# Editing a nanobody against a RelE/ParE family toxin

A lone tryptophan, the only one in the target's sequence, sits on a helix at this binding site, in a surface that mixes leucines with glutamates and arginine. The target is a type II toxin-antitoxin system RelE/ParE family toxin from a Flavobacteriales bacterium, and the binder is a nanobody (VHH).

Target sequence: MTLEVSTSARQRLLGIWKRIRDGSSVERAEKVEERLLLRANELLAEPLKGPPEPHLAELNEGHRFLLLGRYKIIYRIIGEVIHITDFFDTKQHPSRMRG

Starting nanobody: QVQLVESGGGLVQAGGSLRLSCAASGFTISTYFAYWYRQAPGKEREWVAAIGPSGSYTRYADSVKGRFTISRDNAKNTVYLQMNSLKPEDTAVYYCNVNRNRVLYPPVNYWGQGTQVTVSA

Computed backbone of the complex, before any changes:
Amino acid sequence: MTLEVSTSARQRLLGIWKRIRDGSSVERAEKVEERLLLRANELLAEPLKGPPEPHLAELNEGHRFLLLGRYKIIYRIIGEVIHITDFFDTKQHPSRMRG
Amino acid sequence: QVQLVESGGGLVQAGGSLRLSCAASGFTISTYFAYWYRQAPGKEREWVAAIGPSGSYTRYADSVKGRFTISRDNAKNTVYLQMNSLKPEDTAVYYCNVNRNRVLYPPVNYWGQGTQVTVSA
């Protein structure tokens, strides 16, 4: 089982990082980034840990999520690969969520 | 020249302890996520533990929780795995892996050569 962070998900994480840097500090942004990436890493041991993501259910692609504070880590499993598809800020409208 | 070198492996009896070290040279490890993996004969490599760049956040596979502790000393450019209450099932080659998956930088991924841990009954 391996874990892959998509280009789209990396772009979302960068957006989170920049917003926190601008609203607080580089140090805070780096700690939030660190926590999100390590939270996602738990899936290597427990790939089915996150429940199905209801906002993406109509895609019928098996999206699941983990929570970390106000953020959702959106993922799906394809074969032996865990794909992180989004780092979603739950203060944003759910239609912005990526699958 | 970039290099990760694991050390501290060896033969130990069940219930014993070992401390593995992963020393980085040719780059500074302090901004990298660090991981331990292991591979037993005839099995696929499996993740064991992870630690973030700051050292404040760690994660473990269920099979090692409570027995193994990952740590880092960024001043010494080194990552550690303290392995306690060792079982024969822990017999494997242990690999150090570091990556820089921080969003401001291109991803970088380095592996060590591995160190053998053998736990006898």

Nothing here was measured: the structures, and every change in binding, came from a computer model's assessment of the interface. Residues are numbered sequentially along each chain, without an antibody numbering scheme. Each step edited the incumbent, meaning the best design up to that point, and was compared with it.

## Step 1: R59N

The binder's Arg59, in CDR2, lay against the target's Glu42 and formed a salt bridge with it. With asparagine there, the design was expected to be a stronger binder, and it became the incumbent. Asn59 only grazed the target's Glu42 and Ala45. The contacts do not explain the gain, but the salt bridge was evidently dispensable.

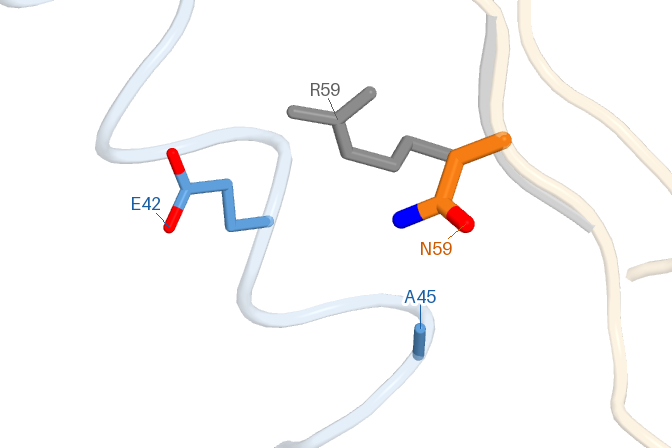
R59N near target Glu42 and Ala45, with the old binder laid onto the new pose, the old side chain in gray, the new one in orange and target residues in blue. Dashes in these pictures mark polar contacts in a single prediction; the discussion ignores those that don't recur across predictions.

## Step 2: Y57R

In the incumbent, Tyr57 of CDR2 rested on the target's Leu38 and Asn41. The arginine variant was expected to be a much weaker binder and was dropped. Arg57 still reached Leu38 but also pressed against the target's Arg35, so charge repulsion was a likely cost. Elsewhere, the binder gained contacts with the target's Glu34 and lost others with Asn41 and Thr2.

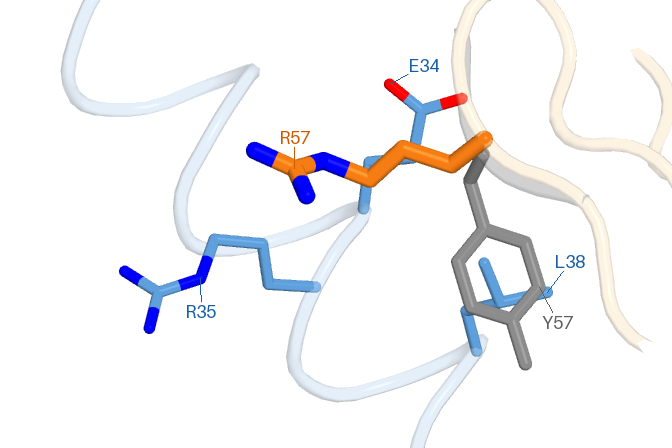
Y57R with target Glu34, Arg35 and Leu38, the old binder laid onto the new pose.

## Step 3: A50P, R102L and Y105D

Ala50 in CDR2 brushed the target's Leu44. In CDR3, Arg102 formed salt bridges with the target's Glu30 and Glu33, and Tyr105 made a backbone hydrogen bond to its Arg10. Together, the edits gave what was expected to be a weaker binder, so none was kept.

Pro50 and Asp105 preserved their predecessors' contacts. Leu102 touched Glu33 and made a backbone bond to Arg10, but could not form salt bridges. Their loss is a plausible cause, though it was not tested alone.

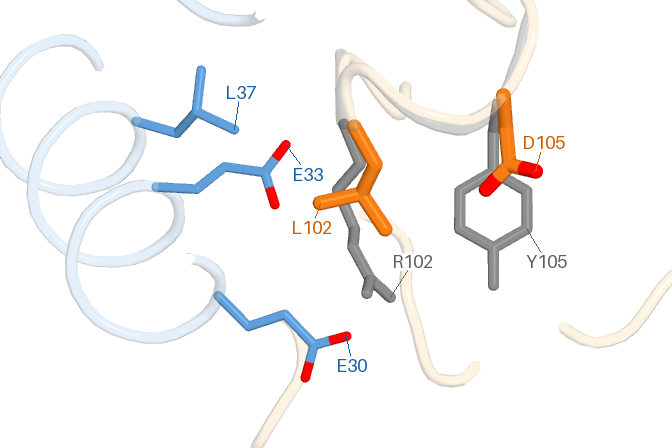
R102L and Y105D with target Glu30, Glu33 and Leu37.

## Step 4: N109R

Asn109, late in CDR3, had no lasting contact with the target. Arginine left the design expected to be neither a stronger nor a weaker binder, and the incumbent stayed. Arg109 did reach a target strand, hydrogen-bonding to the backbone of Leu3 and pairing with Glu4. Exposed polar contacts often barely repay the cost of shedding water and ordering a long side chain, which may have applied here.

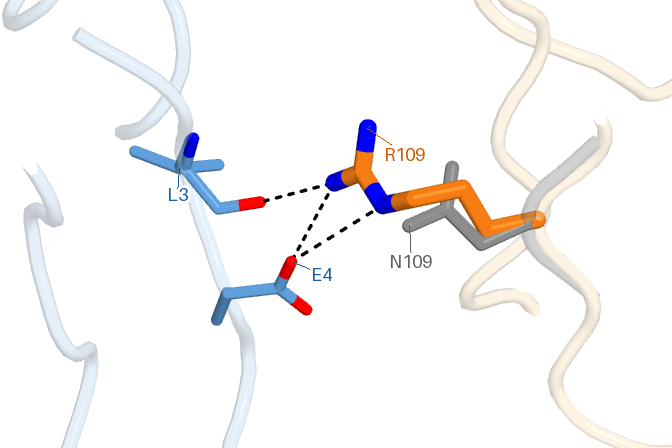
N109R with target Leu3 and Glu4.

## Step 5: Y35A, A50L and Y57L

The binder's Tyr35, in CDR1, hydrogen-bonded to the target's Asn41 and leaned on Leu44. Ala50 lightly touched that same leucine, while Tyr57 covered Leu38 and Asn41. This combination was expected to be a weaker binder and was set aside.

Ala35 made no steady contact, Leu50 met Asn41, and Leu57 lay against the target's Arg35 and Leu38. The binder's Phe33 also lost Asn41. Added leucines may have been poor compensation for the tyrosine's hydrogen bond and ring, but the edits cannot be judged separately.

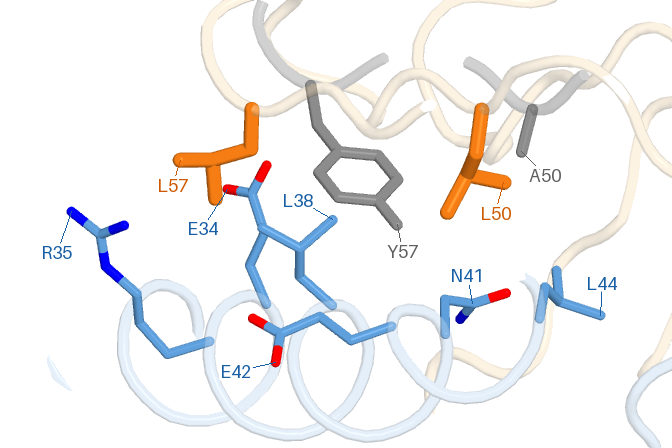
Y57L and A50L with target Glu34, Arg35, Leu38, Asn41, Glu42 and Leu44.

## Step 6: Y57P

Here Tyr57, still against the target's Leu38 and Asn41, became proline. A much weaker binder was the expected result, and the tyrosine stayed. Pro57 kept only the Leu38 contact. Proline also restricts backbone angles and has no amide hydrogen, so it may have suited this part of CDR2 poorly.

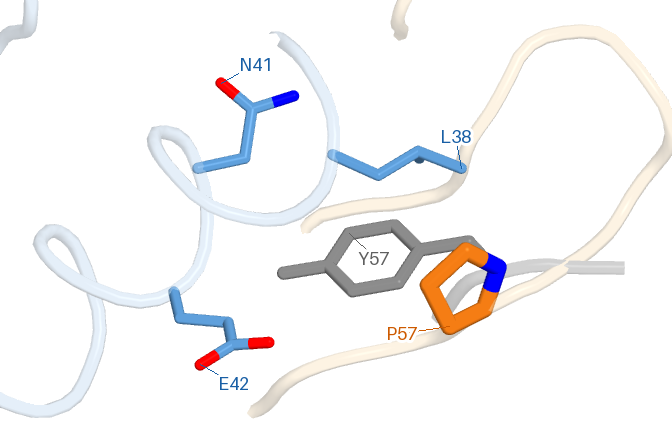
Y57P with target Leu38, Asn41 and Glu42.

## Step 7: V103N

Val103 in CDR3 nestled among the target's Leu13, Leu14 and Trp17, with a backbone hydrogen bond to Glu33. The asparagine version was expected to be a far weaker binder and was discarded. It could not be placed reliably on the target, so no new contacts could be read. Most likely, a polar amide was a poor match for a greasy patch with few hydrogen-bonding partners.

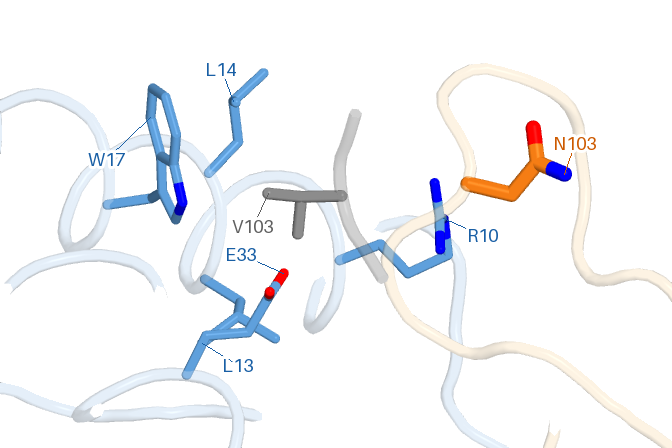
V103N with target Arg10, Leu13, Leu14, Trp17 and Glu33, the variant laid onto the earlier design's pose.

## Step 8: Y35Q, Y57V and V103W

These edits replaced the binder's Tyr35 (at the target's Asn41 and Leu44), Tyr57 (at Leu38 and Asn41) and Val103 (at Leu13, Leu14 and Trp17). The resulting design, expected to be a much weaker binder, went no further. Its position on the target was uncertain. Tryptophan may have been too bulky for the valine's niche, although removing both tyrosines could also have mattered.

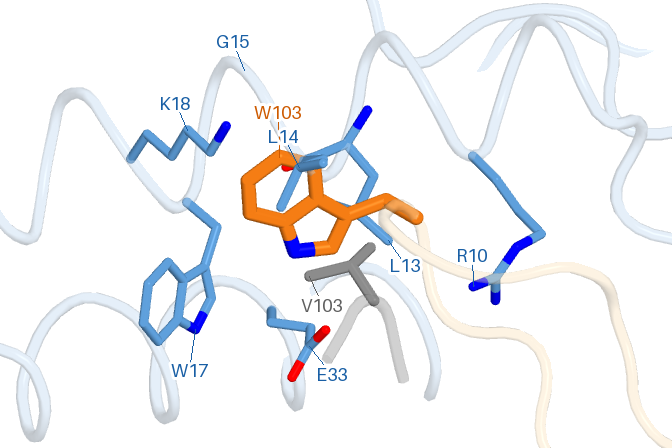
V103W with target residues including Leu13, Leu14, Trp17 and Glu33, the variant laid onto the earlier design's pose.

## Step 9: N101L

Asn101 in CDR3 touched the target's Val5 and made a backbone hydrogen bond to Arg10. Leucine produced what was expected to be a stronger binder, and the new incumbent carried R59N and N101L.

Leu101 kept the backbone bond and settled against the target's Leu37. Nearby, the binder's Val103 gained contact with Arg10 and lost it with Trp17. The benefit probably came from putting a nonpolar side chain beside a target leucine while preserving a bond that did not need the asparagine's side chain.

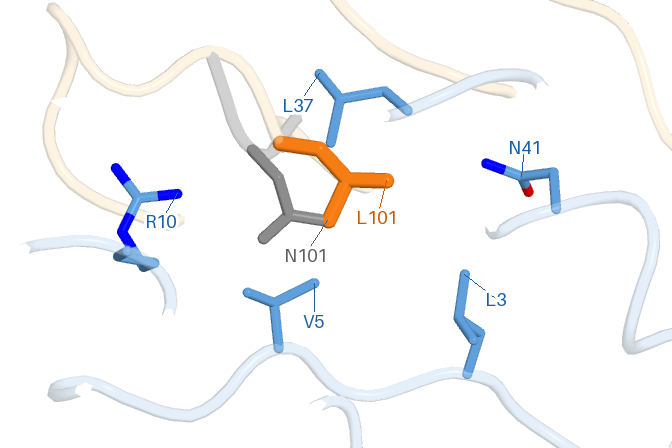
N101L with target Leu3, Val5, Arg10, Leu37 and Asn41.

## Step 10: F33P, R100L and V103L

The binder's Phe33, in CDR1, lay across the target's Leu37, Leu38 and Asn41. In CDR3, Arg100 skimmed the target's Arg10, and Val103 sat against Arg10, Leu13 and Leu14. With all three replaced, the design was expected to be a far weaker binder and was rejected. No dependable complex emerged. Losing the aromatic ring or enlarging the valine could each have hurt, and the part played by R100L is unknown.

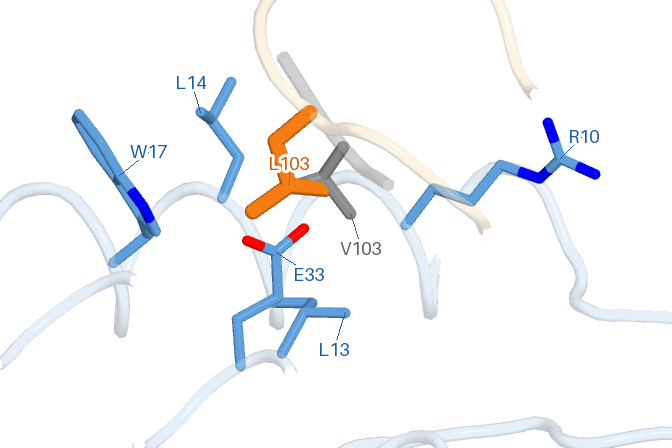
V103L with target Arg10, Leu13, Leu14, Trp17 and Glu33.

## Step 11: Y57P

Proline again replaced Tyr57, which touched the target's Leu38 and Asn41, this time in the design containing Leu101. Once more the variant was expected to be a much weaker binder, and it was not kept. Pro57 contacted only Leu38, as before, suggesting a local problem in CDR2 that the CDR3 edit could not offset.

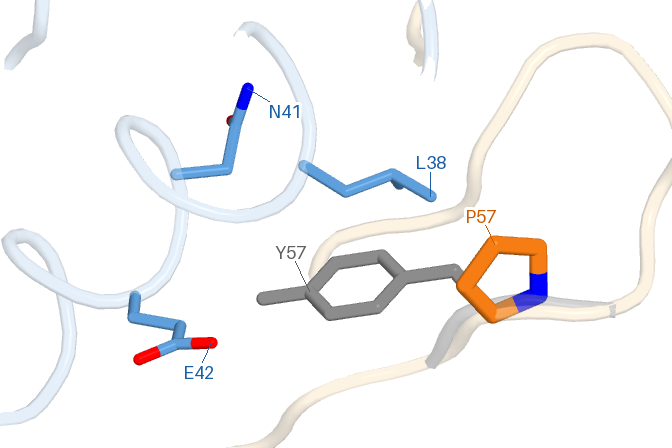
Y57P with target Leu38, Asn41 and Glu42.

## Step 12: F33R

This step changed only the binder's Phe33, whose ring covered the target's Leu37, Leu38 and Asn41. Arginine made for a far weaker expected binder, leaving the incumbent in place. The model found no trustworthy arrangement of the two proteins. A charged side chain over two leucines would probably lose water without finding a compensating partner.

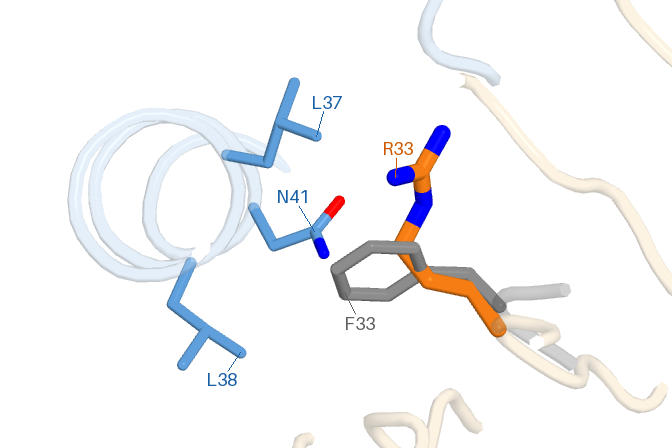
F33R with target Leu37, Leu38 and Asn41.

## Step 13: F33V

The same Phe33, over the target's Leu37, Leu38 and Asn41, next became valine. This too was expected to be a much weaker binder and was dropped. Val33 missed both leucines and hardly reached Asn41. The binder's framework Tyr37 lost its hydrogen bond to the backbone of the target's Met1, and Val103 lost Arg10. Being nonpolar was apparently insufficient at position 33, where reach also seemed to matter.

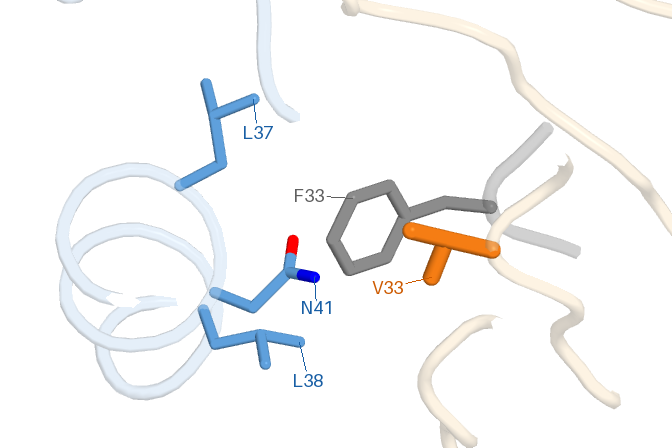
F33V with target Leu37, Leu38 and Asn41.

## Step 14: L104M

Leu104 in CDR3 leaned on the target's Trp17. With methionine, the design was expected to be about as strong a binder as the incumbent, which was retained. Met104 also lay against Trp17, though the binder's Arg102 lost a backbone bond to the target's Arg10. The tryptophan seemed to accept either of these similarly sized nonpolar partners.

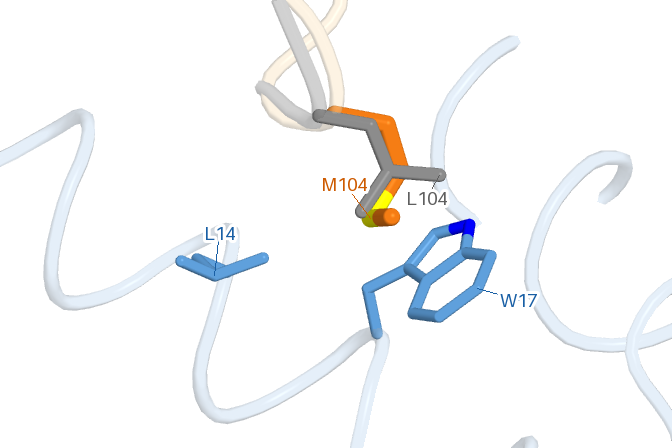
L104M with target Leu14 and Trp17.

## Step 15: F33L, Y35N and R102H

Beforehand, the binder's Phe33 spanned the target's Leu37, Leu38 and Asn41, Tyr35 engaged Asn41 and Leu44, and Arg102 paired with Glu30 and Glu33 while bonding to Arg10 through the backbone. The edited design was expected to be a far weaker binder and was not adopted.

Leu33 missed Leu37, Asn35 kept only the hydrogen bond to Asn41, and His102 offered just a hydrogen bond to Glu30. CDR2 gained contacts with the target's Glu34, while the binder's Tyr37 lost Met1 and Thr2, and Tyr57 lost Asn41. The losses may have added up, with no single edit clearly responsible.

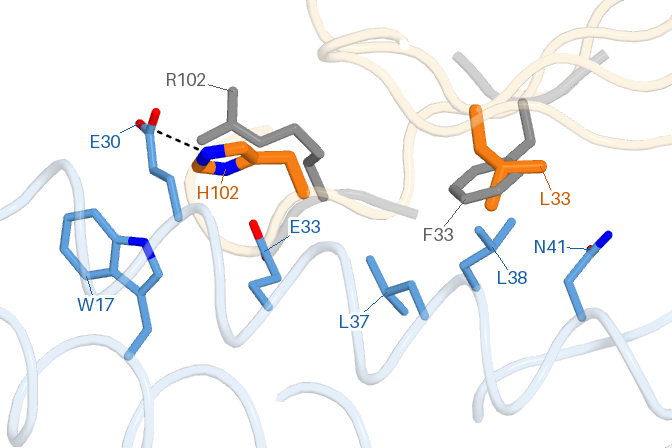
R102H and F33L with target Trp17, Glu30, Glu33, Leu37, Leu38 and Asn41.

## Step 16: N59V

Asn59 in CDR2 made only a glancing contact with the target's Ala45. The valine variant was expected to be a weaker binder, so asparagine remained. Val59 brushed the target's Asn41, while the binder's Tyr57 lost that residue and Tyr37 lost its bond to Met1. With so little direct contact, asparagine's advantage over both valine and arginine may have lain in how the binder was seated.

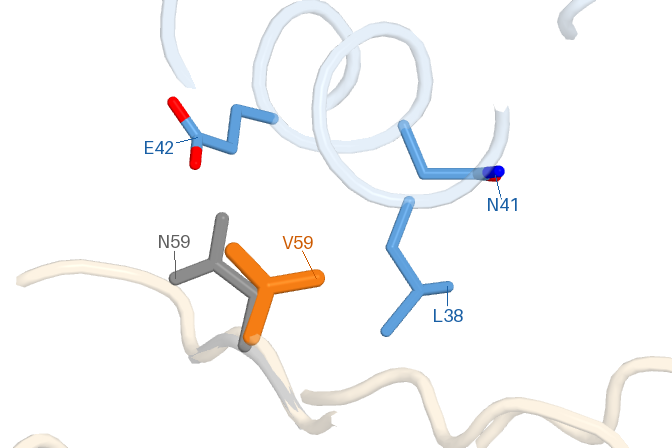
N59V with target Leu38, Asn41 and Glu42, the old binder laid onto the new pose.

## Step 17: P106E

Pro106 in CDR3 sat just within reach of the target's Arg10. Glutamate gave an essentially equivalent expected binder and was not carried forward. Glu106 was just as marginal a contact and formed no salt bridge with Arg10. Placing an opposite charge nearby apparently did little without the geometry to pair the two.

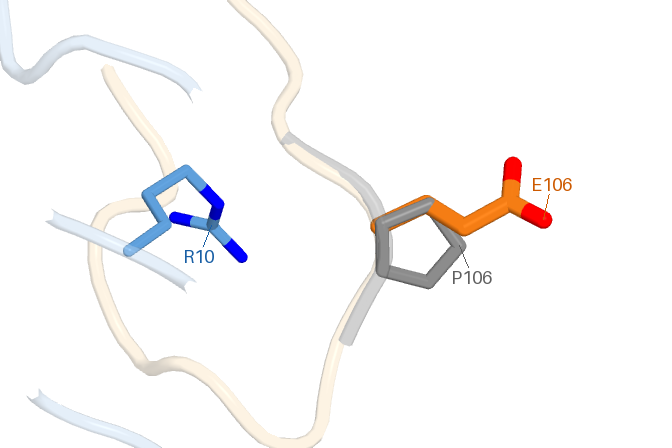
P106E with target Arg10.

## Step 18: P53T, Y57G and N109R

Neither Pro53 in CDR2 nor Asn109 in CDR3 had a steady target contact in the incumbent, and Tyr57 rested on the target's Leu38 and Asn41. The three edits together were expected to make a stronger binder, and all entered the new incumbent.

Thr53 lay against the target's Glu34 and hydrogen-bonded to it through both backbone and side chain. Gly57 only skimmed Leu38, and Arg109 again engaged Leu3 and Glu4. The binder's Phe33 traded Asn41 for Glu34, and Arg102 lost its backbone bond to Arg10.

Threonine's hydroxyl and amide hydrogen, both absent from proline, suit a carboxylate, and glycine may have let the loop adjust. N109R had been neutral in an earlier design, which points tentatively to the CDR2 pair, but neither of those edits was tested alone.

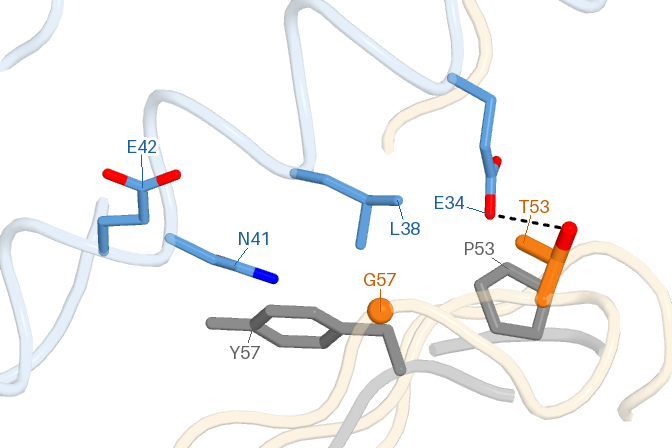
Y57G and P53T with target Glu34, Leu38, Asn41 and Glu42.

## Step 19: G57D

Gly57, with its faint contact to the target's Leu38, became aspartate. The outcome was an expected weaker binder, and glycine stayed. Asp57 made fuller contact with Leu38, but this put a charge against a nonpolar side chain. That mismatch, or the loss of glycine's backbone freedom, may account for the result.

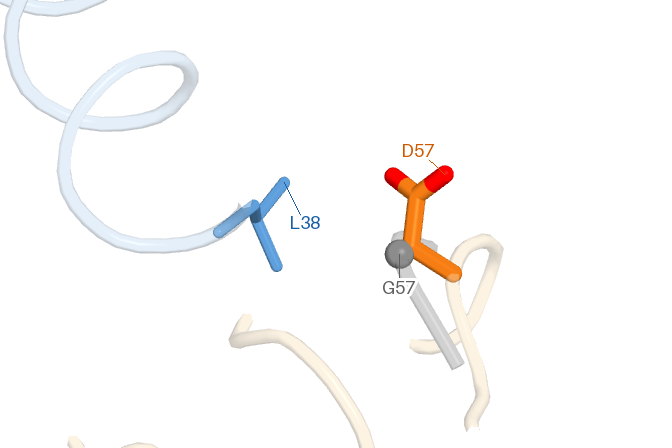
G57D with target Leu38.

## What this target wants from a binder

The best design overall came from step 18 and carried P53T, Y57G, R59N, N101L and N109R. It was expected to be a far stronger binder than the starting nanobody, and its interface was modelled with confidence.

Final nanobody: QVQLVESGGGLVQAGGSLRLSCAASGFTISTYFAYWYRQAPGKEREWVAAIGTSGSGTNYADSVKGRFTISRDNAKNTVYLQMNSLKPEDTAVYYCNVNRLRVLYPPVRYWGQGTQVTVSA

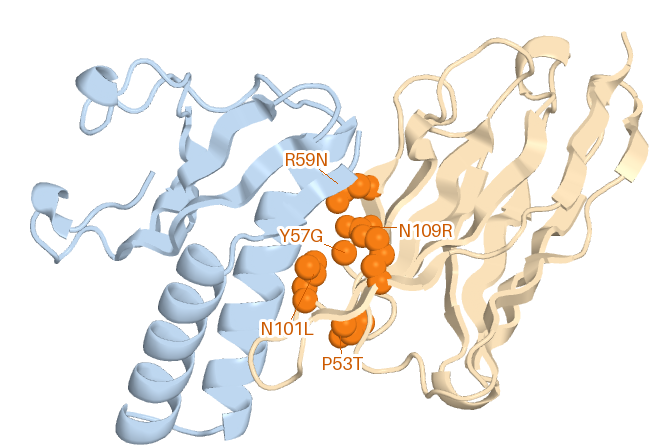
The whole final complex, with the target in pale blue, the binder in pale orange and side chains that differ from the start as orange spheres.

The predictions favored two nonpolar anchors. One was the binder's Val103, against the target's Leu13, Leu14 and, in the final complex, Trp17, with leucine or methionine beside it at position 104. The other was the binder's Phe33 over the target's Leu37 and Leu38, supported by Leu101 against Leu37.

Around these, the favored design matched the target's glutamates with Arg102 at Glu30 and Glu33, and Thr53 at Glu34. Its Tyr35 bonded to the target's Asn41, framework Trp47 covered Leu44 and Ala45, and CDR3 backbone bonds held Arg10 and Glu33. The evidence for Arg102, Thr53 and Tyr35 came only from combined edits. Asparagine was preferred at binder position 59, where it ended up against the target's Glu42. Position 57 could do without its ring when glycine arrived alongside Thr53 and Arg109.

The predictions argued against arginine or valine at binder position 33, asparagine at 103, and proline or either charge tried at 57. Larger residues at 103 appeared only in combinations that fared badly. Salt bridges were an unreliable guide by themselves: adding one at 109 made no clear difference alone, and giving one up at 59 improved predicted binding.